Client: The target is a TlpA family protein disulfide reductase from Bacteroidota.

Target sequence: MDAVYVHLGLKYYATGQAPWTDPEQLEKIVDNAKKLEPLLIGKKAPNLLMETQDGSHMSLHQFKSPITVLFFWDPDCSHCKKAMPDMVKFAQDYKDKGVAVFAICTKLVTRDDQGNLSLKEVNKCWDTIKERNMDVFFNTVDPYHRSRYKSIYDIRSTPQIYVLDEDKTILSKRIGAEQLPEVIDFILEKKAKEAQESGQ

Starting minibinder: SSERERRRQRLAKELIGIMERMIDDPMILVEAERKSPELRRMYRELKREFKRLKKGPISSEEMAEVFRKFVRFMKRFYN

In silico complex, binder last:
């Protein structure tokens, strides 16, 4: 998560007053912090063009929902298997509250023993979705990694969960499935208070 | 020079904005409340300080202090 930034902060924390009085040193701190910022709260989530089971496409930015839970998962990941009952229950419980789960299965094409491209691993995504009643999600894949989502969203492990608003601004990230209800309730309460204050 | 100080002010406010965005995640507040009332108080103090410091000129002492508070919070949050 942000352990690297905290470590870098301890470096500058110990340097006395020079970073805070010296614009050149302060700029180095800002530049290092910016290397961490692209994944941050308040930024518009980068667009992704994803494939649905029937071969059609859906753009993340064109996916309409007041709140989008962007969920990266892998059927062979033990943490995903553990989290999946909580994710399915969450999606069922919150579907009428303006919350939709945009799920990305991270399986990619592989090469078989003959060196030919194989969708066998990608097909595990669809098999698991059927087996685990995950049709409550909007399920997608990107078999050839054309979106480059692993680099863009810094997917080093699964599961990964982002919460986006209707404009696809990042509201929260690195959330556990079991914690989603509390985080979403907080967001919904904040939105309700803002609407009441504006006379909406 | 005054140009050097204007540059320092712009950079200081930019860093304040970055730090604020790093903790403006409902997940961090929810988890701070689960871990301890002290972490919740530290979180709320940081939010208050970021809001105050954005409103006017920021001294080097104020910047150093708020940065120390931010690092202290993050270190305790992830411990």
């Amino acid at each position: 998560m942000d352990a690297v930034y905290v470590h870098l902060g301890l470096k500058y924390y110990a340097t006395g007053q020079a970073p805070w009085t010296d614009p050149e040193q302060l700029e180095k701190i800002v530049d290092n912090a910016k290397k961490l910022e692209p994944l941050l709260i308040g930024k518009k989530a980068p667009n992704l063009l994803m494939e649905t089971q029937d071969g059609s496409h859906m753009s993340l930015h064109q996916f309409k929902s007041p709140i989008t839970v962007l969920f990266f998962w892998d059927p062979d990941c033990s943490h995903c298997k553990k989290a999946m009952p909580d994710m399915v229950k969450f999606a069922q419980d919150y579907k009428d509250k303006g919350v939709a789960v945009f799920a990305i299965c991270t399986k990619l094409v592989t090469r078989d023993d003959q060196g030919n491209l194989s969708l066998k691993e990608v097909n595990k995504c669809w098999d698991t979705i059927k087996e685990r009643n995950m049709d409550v999600f909007f399920n997608t894949v990107d078999p050839y990694h054309r979106s480059r989502y692993k680099s863009i969203y810094d997917i080093r492990s699964t599961p990964q969960i982002y919460v986006l608003d209707e404009d696809k601004t990042i509201l929260s990230k690195r959330i556990g499935a079991e914690q989603l209800p509390e985080v979403i309730d907080f967001i919904l309460e904040k939105k309700a208070k803002e609407a009441q204050e504006s006379g909406q | 020079s005054s140009e050097r100080e204007r540059r320092r002010q712009r950079l200081a406010k930019e860093l304040i904005g970055i730090m604020e965005r790093m903790i403006d995640d409902p997940m961090i507040l929810v988890e701070a409340e689960r871990k301890s009332p002290e972490l919740r108080r530290m979180y709320r103090e940081l939010k208050r300080e970021f809001k105050r410091l954005k409103k006017g000129p920021i001294s080097s002492e104020e910047m150093a202090e708020v940065f120390r508070k931010f690092v202290r919070f993050m270190k305790r949050f992830y411990n």

Consultant: Every structure here, and every gain, loss or tie, is a computed estimate rather than a measurement.

Client: What happens in the first trial, with binder Glu14 to Leu and Leu29 to Met?

Consultant: It scores about level with the start, which stays the running best. In helix 1, Leu14 gives up glutamate's salt bridge to target Lys34 and only grazes target Val30. In helix 2, Met29 rests against target Phe186 as leucine does. The salt bridge seems dispensable, unless the other edit compensates.

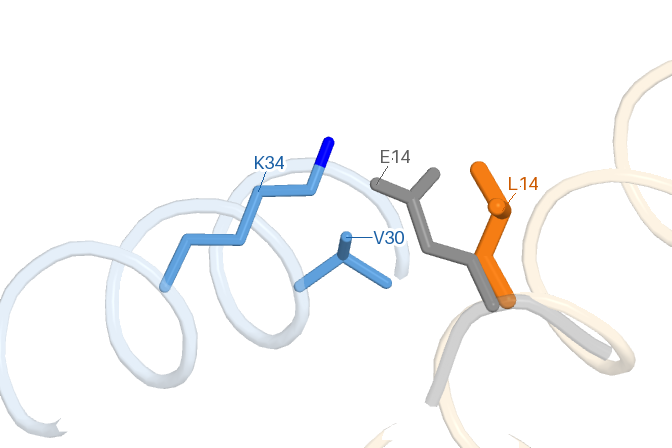
Glu14 to Leu beside target Val30 and Lys34, with the old side chain gray, the new one orange and target residues blue. The close-ups each come from a single predicted structure, whose polar contacts are dashed; the description keeps to bonds found in a majority of the models.

Client: What about Asp24 to Leu with Pro26 to Tyr?

Consultant: That scores far below the start. Both sit in the loop after helix 1, where Pro26 lies against target Phe186 and Ile187. The variant has no reliable predicted placement, so its contacts cannot be read. Proline's rigidity may shape this loop, but either edit could be responsible.

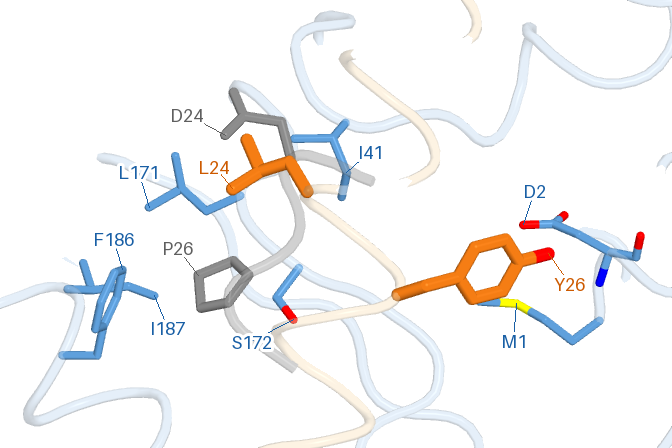
Pro26 to Tyr and Asp24 to Leu, overlaid on the earlier pose, with target Ile41, Leu171, Phe186 and Ile187.

Client: And Glu31 to Tyr, Lys35 to His and Val71 to Ile?

Consultant: Together they score far above the start, and all three enter the running best. In helix 2, His35 hydrogen-bonds to target Glu182, whereas lysine has no lasting contact. In helix 4, the larger Ile71 meets target Tyr5 and Gly9 instead of Leu10. Tyr31 loses glutamate's hydrogen bond to target Gln179. The new contacts plausibly outweigh that loss, though no edit can be credited alone.

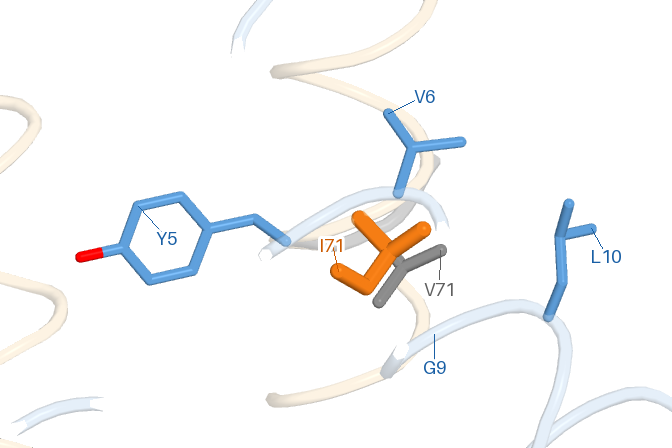
Val71 to Ile with target Tyr5, Val6, Gly9 and Leu10.

Client: How do Asp25 to Asn and Ser60 to Asp fare?

Consultant: They score far below the running best. In the loop, Asn25 keeps the hydrogen bond to target Ser172 but loses the one to the backbone of target Lys173. In helix 4, Asp60 loses serine's contact with target Trp20. Neutral asparagine may be a poorer acceptor, and a carboxylate may be unwelcome beside an aromatic ring.

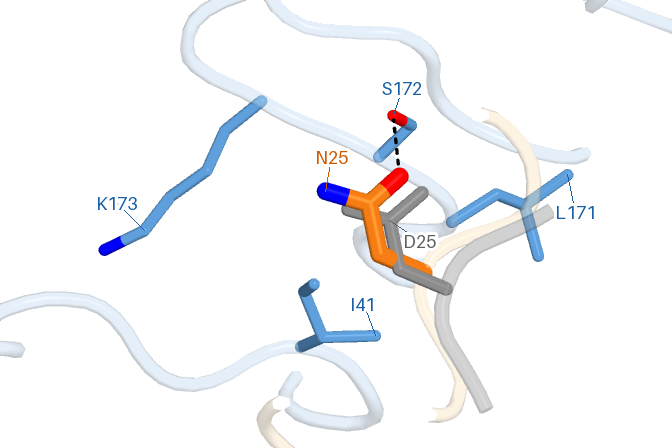
Asp25 to Asn with target Ile41, Ser172 and Lys173.

Client: What comes of Arg21 to Met, Leu29 to Glu and Arg34 to Phe?

Consultant: This trial scores below the running best. Met21, in helix 1, picks up target Lys43. In helix 2, Phe34 trades arginine's salt bridge with target Glu182 for contact with target Phe186, while Glu29 puts a charge against that same ring. The lost charge pair and the polar mismatch are both plausible costs.

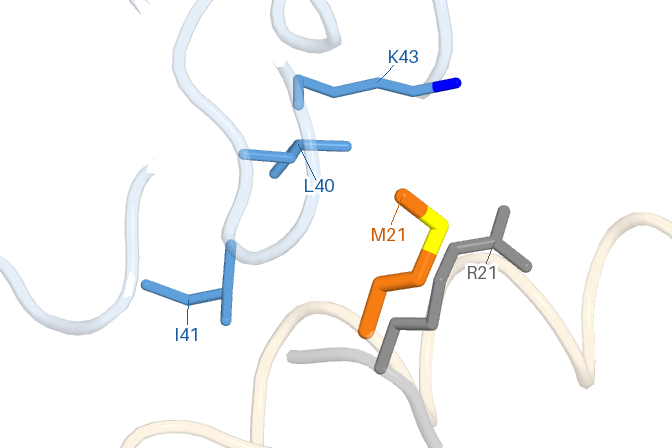
Arg21 to Met with target Leu40, Ile41 and Lys43.

Client: Suppose the edits are Asp25 to Glu and Val30 to Tyr?

Consultant: The result scores far below the running best. Glu25 keeps the charge but loses the hydrogen bonds to target Ser172 and Lys173, perhaps because it is too long. Tyr30 gains a hydrogen bond to target Glu182, yet binder Arg34 and His35 lose their polar links to that residue. A new bond can come at the expense of existing ones.

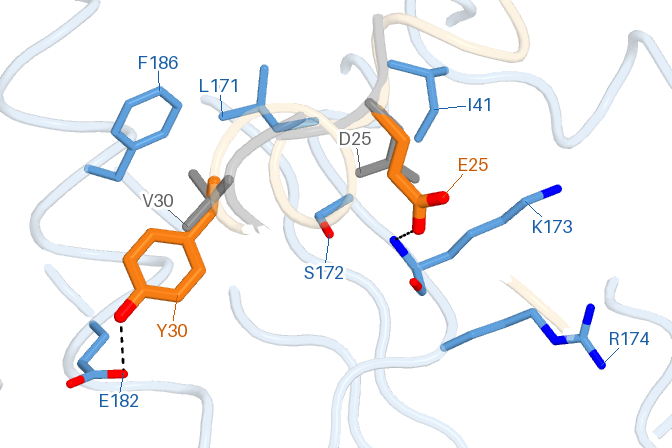
Asp25 to Glu and Val30 to Tyr with target Ile41, Ser172, Lys173, Glu182 and Phe186.

Client: How about Met22 to Leu, Met27 to Leu and Arg34 to Asn?

Consultant: These score far below the running best. Leu22 loses methionine's contact with target Tyr5, Leu27 no longer reaches target Ile175, and Asn34 cannot form the salt bridge to target Glu182. Each replacement is shorter, so lost reach is a reasonable reading.

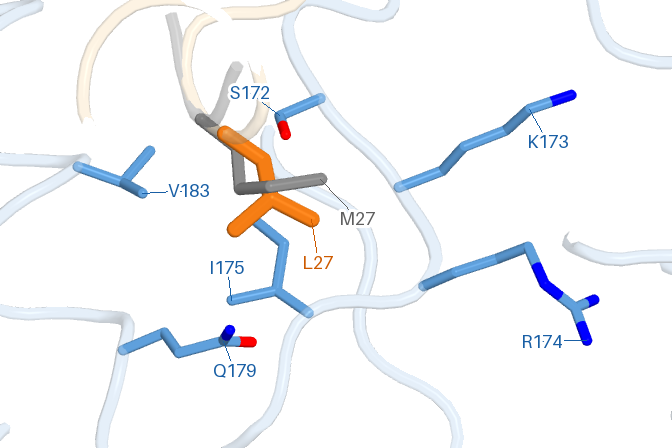
Met27 to Leu with target Ile175, Gln179 and Val183.

Client: And Asp25 to Tyr with Arg68 to Ile?

Consultant: The pair scores far below the running best. Tyr25 leaves aspartate's partners, target Ile41, Ser172 and Lys173, for target Gly42 and Lys43. In helix 4, Ile68 meets target Tyr13 as arginine does. The contacts change more at the loop, suggesting that a bulky ring fits poorly there.

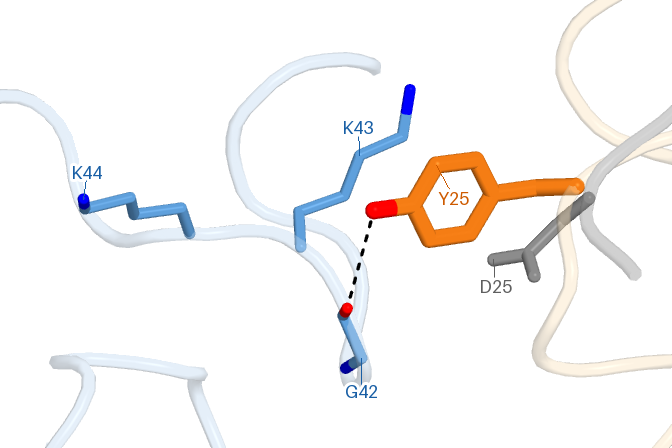
Asp25 to Tyr, with the old binder overlaid on the new pose, near target Gly42, Lys43 and Lys44.

Client: What do Ala12 to Arg and Leu29 to Tyr do?

Consultant: They leave the design scoring far below the running best. Where alanine only brushes target Leu26, Arg12 reaches from helix 1 to hydrogen-bond with the backbone of target Trp20. However, binder Arg8 loses its own bond there, and binder Ser60 loses target Trp20 and Thr21. Tyr29 stays against target Phe186. The long arginine may be crowding its neighbours.

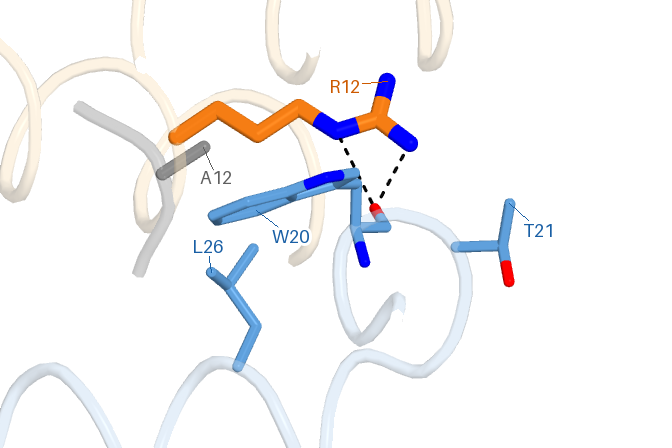
Ala12 to Arg with target Trp20, Thr21 and Leu26.

Client: What about Ile23 to Ala and Met27 to Phe?

Consultant: This scores above the running best, and both edits are carried forward. Position 23 has no lasting target contact either way. Phe27, in helix 2, keeps target Val183 and exchanges target Ile175 and Gln179 for Glu182 and Phe186, while binder Met22 gains target Ala33 and Leu36. An aromatic ring plausibly suits this largely hydrophobic patch, though Ala23 may help indirectly. Binder Asp25 loses its hydrogen bonds to target Ser172 and Lys173, so they appear not to be essential.

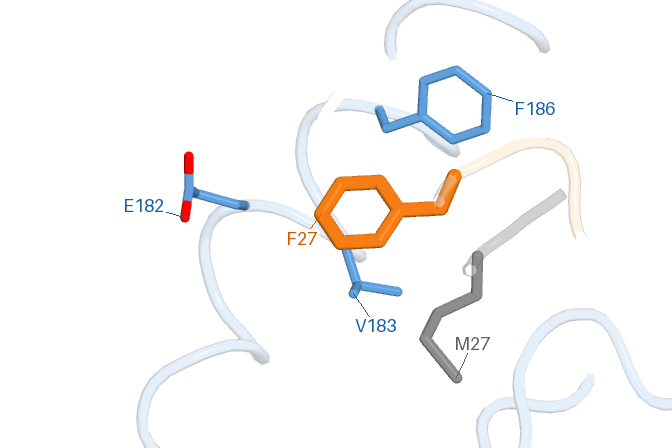
Met27 to Phe, with the old binder overlaid on the new pose, beside target Glu182, Val183 and Phe186.

Client: How does Phe67 to Ile with Lys75 to Tyr compare?

Consultant: It scores far below the new running best. In helix 4, Ile67 still meets target Leu8 and Trp20, and position 75 only skims target Tyr5 either way, so the local contacts explain little. Isoleucine may fill the space less well than a flat ring. Farther off, binder Met22 loses its backbone hydrogen bond to target Lys173.

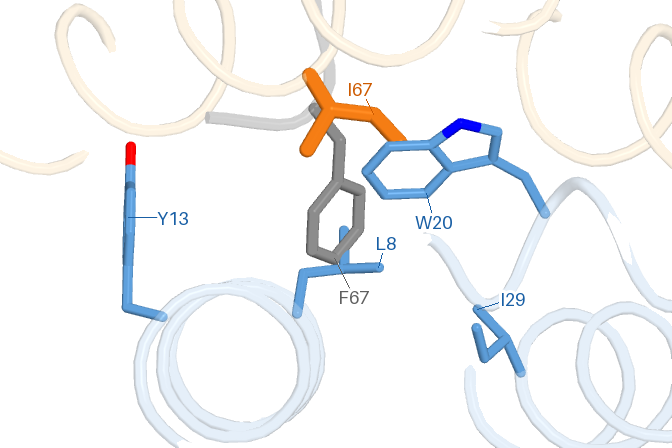
Phe67 to Ile with target Leu8, Tyr13, Trp20 and Ile29.

Client: And Ala12 to Ile, Glu14 to Asp and Phe27 to Ser?

Consultant: That combination scores far below the running best, and the binder shifts on the target. Ile12 gains firmer contact with target Leu26, but the shorter Asp14 loses the salt bridge to target Lys34. Ser27 hydrogen-bonds to target Ser172 in place of the ring's contacts with target Glu182, Val183 and Phe186. Vacating that patch is a likely cost, though the shift blurs the cause.

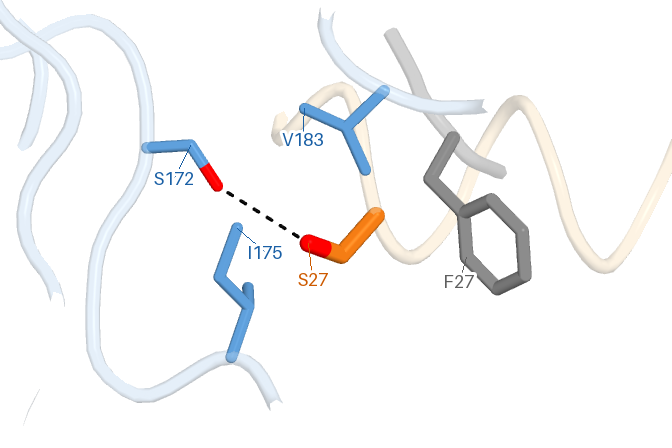
Phe27 to Ser, with the old binder overlaid on the new pose, near target Ser172, Ile175 and Val183.

Client: What follows from His35 to Met, Ile71 to Val and Tyr78 to Phe?

Consultant: The variant scores far below the running best. Met35 loses histidine's hydrogen bond to target Glu182, and Val71 meets target Gly9 instead of Tyr5. Near the binder's end, Phe78 lacks tyrosine's hydroxyl, loses the hydrogen bond to target Lys173 and lies against target Met1 instead. Removing these polar links may matter, as may the smaller side chain at 71.

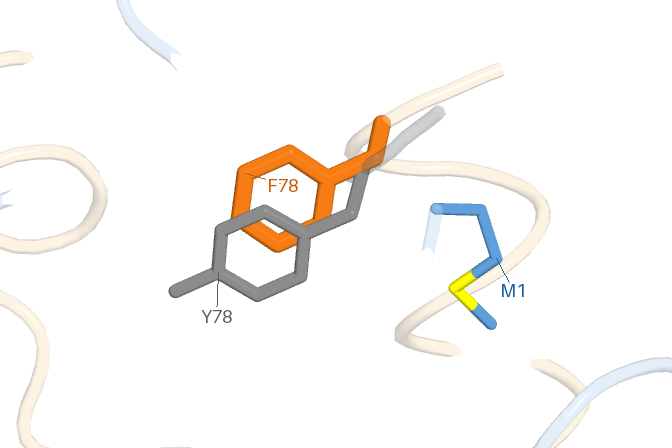
Tyr78 to Phe, with the old binder overlaid on the new pose, beside target Met1.

Client: How about Leu11 to Arg, Tyr31 to Phe and Arg68 to Ala?

Consultant: They score far below the running best. Leu11, in helix 1, nestles among target Pro23, Leu26, Glu27 and Val30. Arginine forms a salt bridge with target Glu27, but loses target Pro23 and Val30 and brings its positive charge near target Lys34. Phe31 loses target Gln179, while Ala68 retains target Tyr13. The site around position 11 probably prefers a nonpolar occupant.

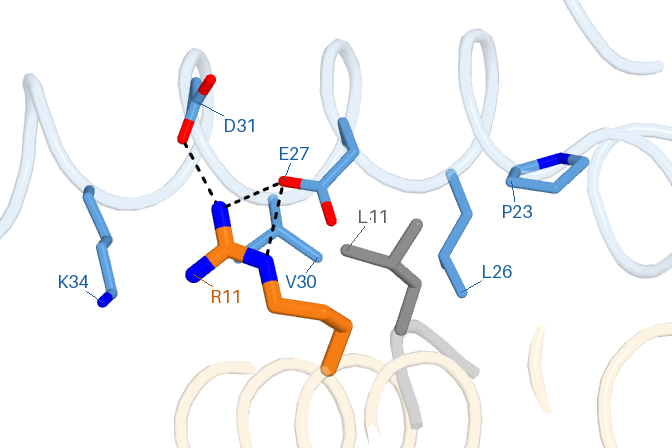
Leu11 to Arg with target Pro23, Leu26, Glu27, Val30 and Lys34.

Client: And Arg7 to Tyr with Tyr31 to Ala?

Consultant: This trial scores far below the running best. In helix 1, Tyr7 replaces arginine's salt bridges to target Glu24 and Glu27 with a hydrogen bond to the latter, probably a poorer match for an acidic surface. Ala31 loses target Gln179, and nearby binder Phe27 loses target Glu182 and Phe186, so either edit could contribute.

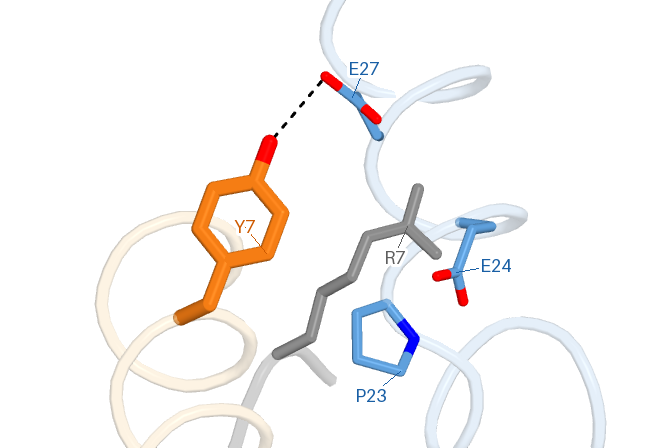
Arg7 to Tyr with target Pro23, Glu24 and Glu27.

Client: Which design is best overall?

Consultant: The one carrying Ile23 to Ala, Met27 to Phe, Glu31 to Tyr, Lys35 to His and Val71 to Ile. It scores far above the start, with a confidently predicted interface.

Its sequence: SSERERRRQRLAKELIGIMERMADDPFILVYAERHSPELRRMYRELKREFKRLKKGPISSEEMAEVFRKFIRFMKRFYN

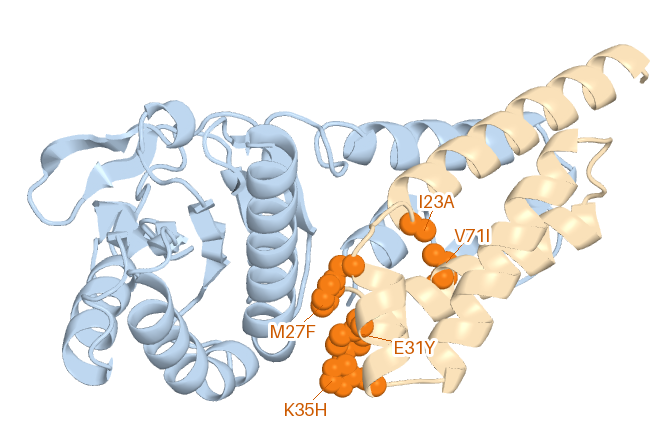
The whole final complex, with the target pale blue, the binder pale orange and side chains that differ from the start as orange spheres.

Client: What does this target want from a binder?

Consultant: Every trial combines edits, so preferences at single positions are inferences. Along binder helix 1, the predictions favor arginines at 4 and 7 facing target Asp22, Glu24 and Glu27, then nonpolar Leu11, Leu15, Ile18 and Met22 along the target helix. In helix 2, they favor aromatic Phe27 against target Val183 and Phe186, Tyr31 beside target Gln179, and Arg34 and His35 as polar partners for target Glu182. In helix 4, small Ser60 and aromatic Phe67 flank target Trp20, and hydrophobic Ile71 meets target Tyr5. Beyond it, binder Tyr78 offers a hydrogen bond to target Lys173.

The predictions also favor keeping binder Asp25 and Pro26 in the loop and a small residue at 12. They weigh against putting charge on hydrophobic patches, shortening side chains that just reach their partners, and adding a hydrogen bond that displaces established ones.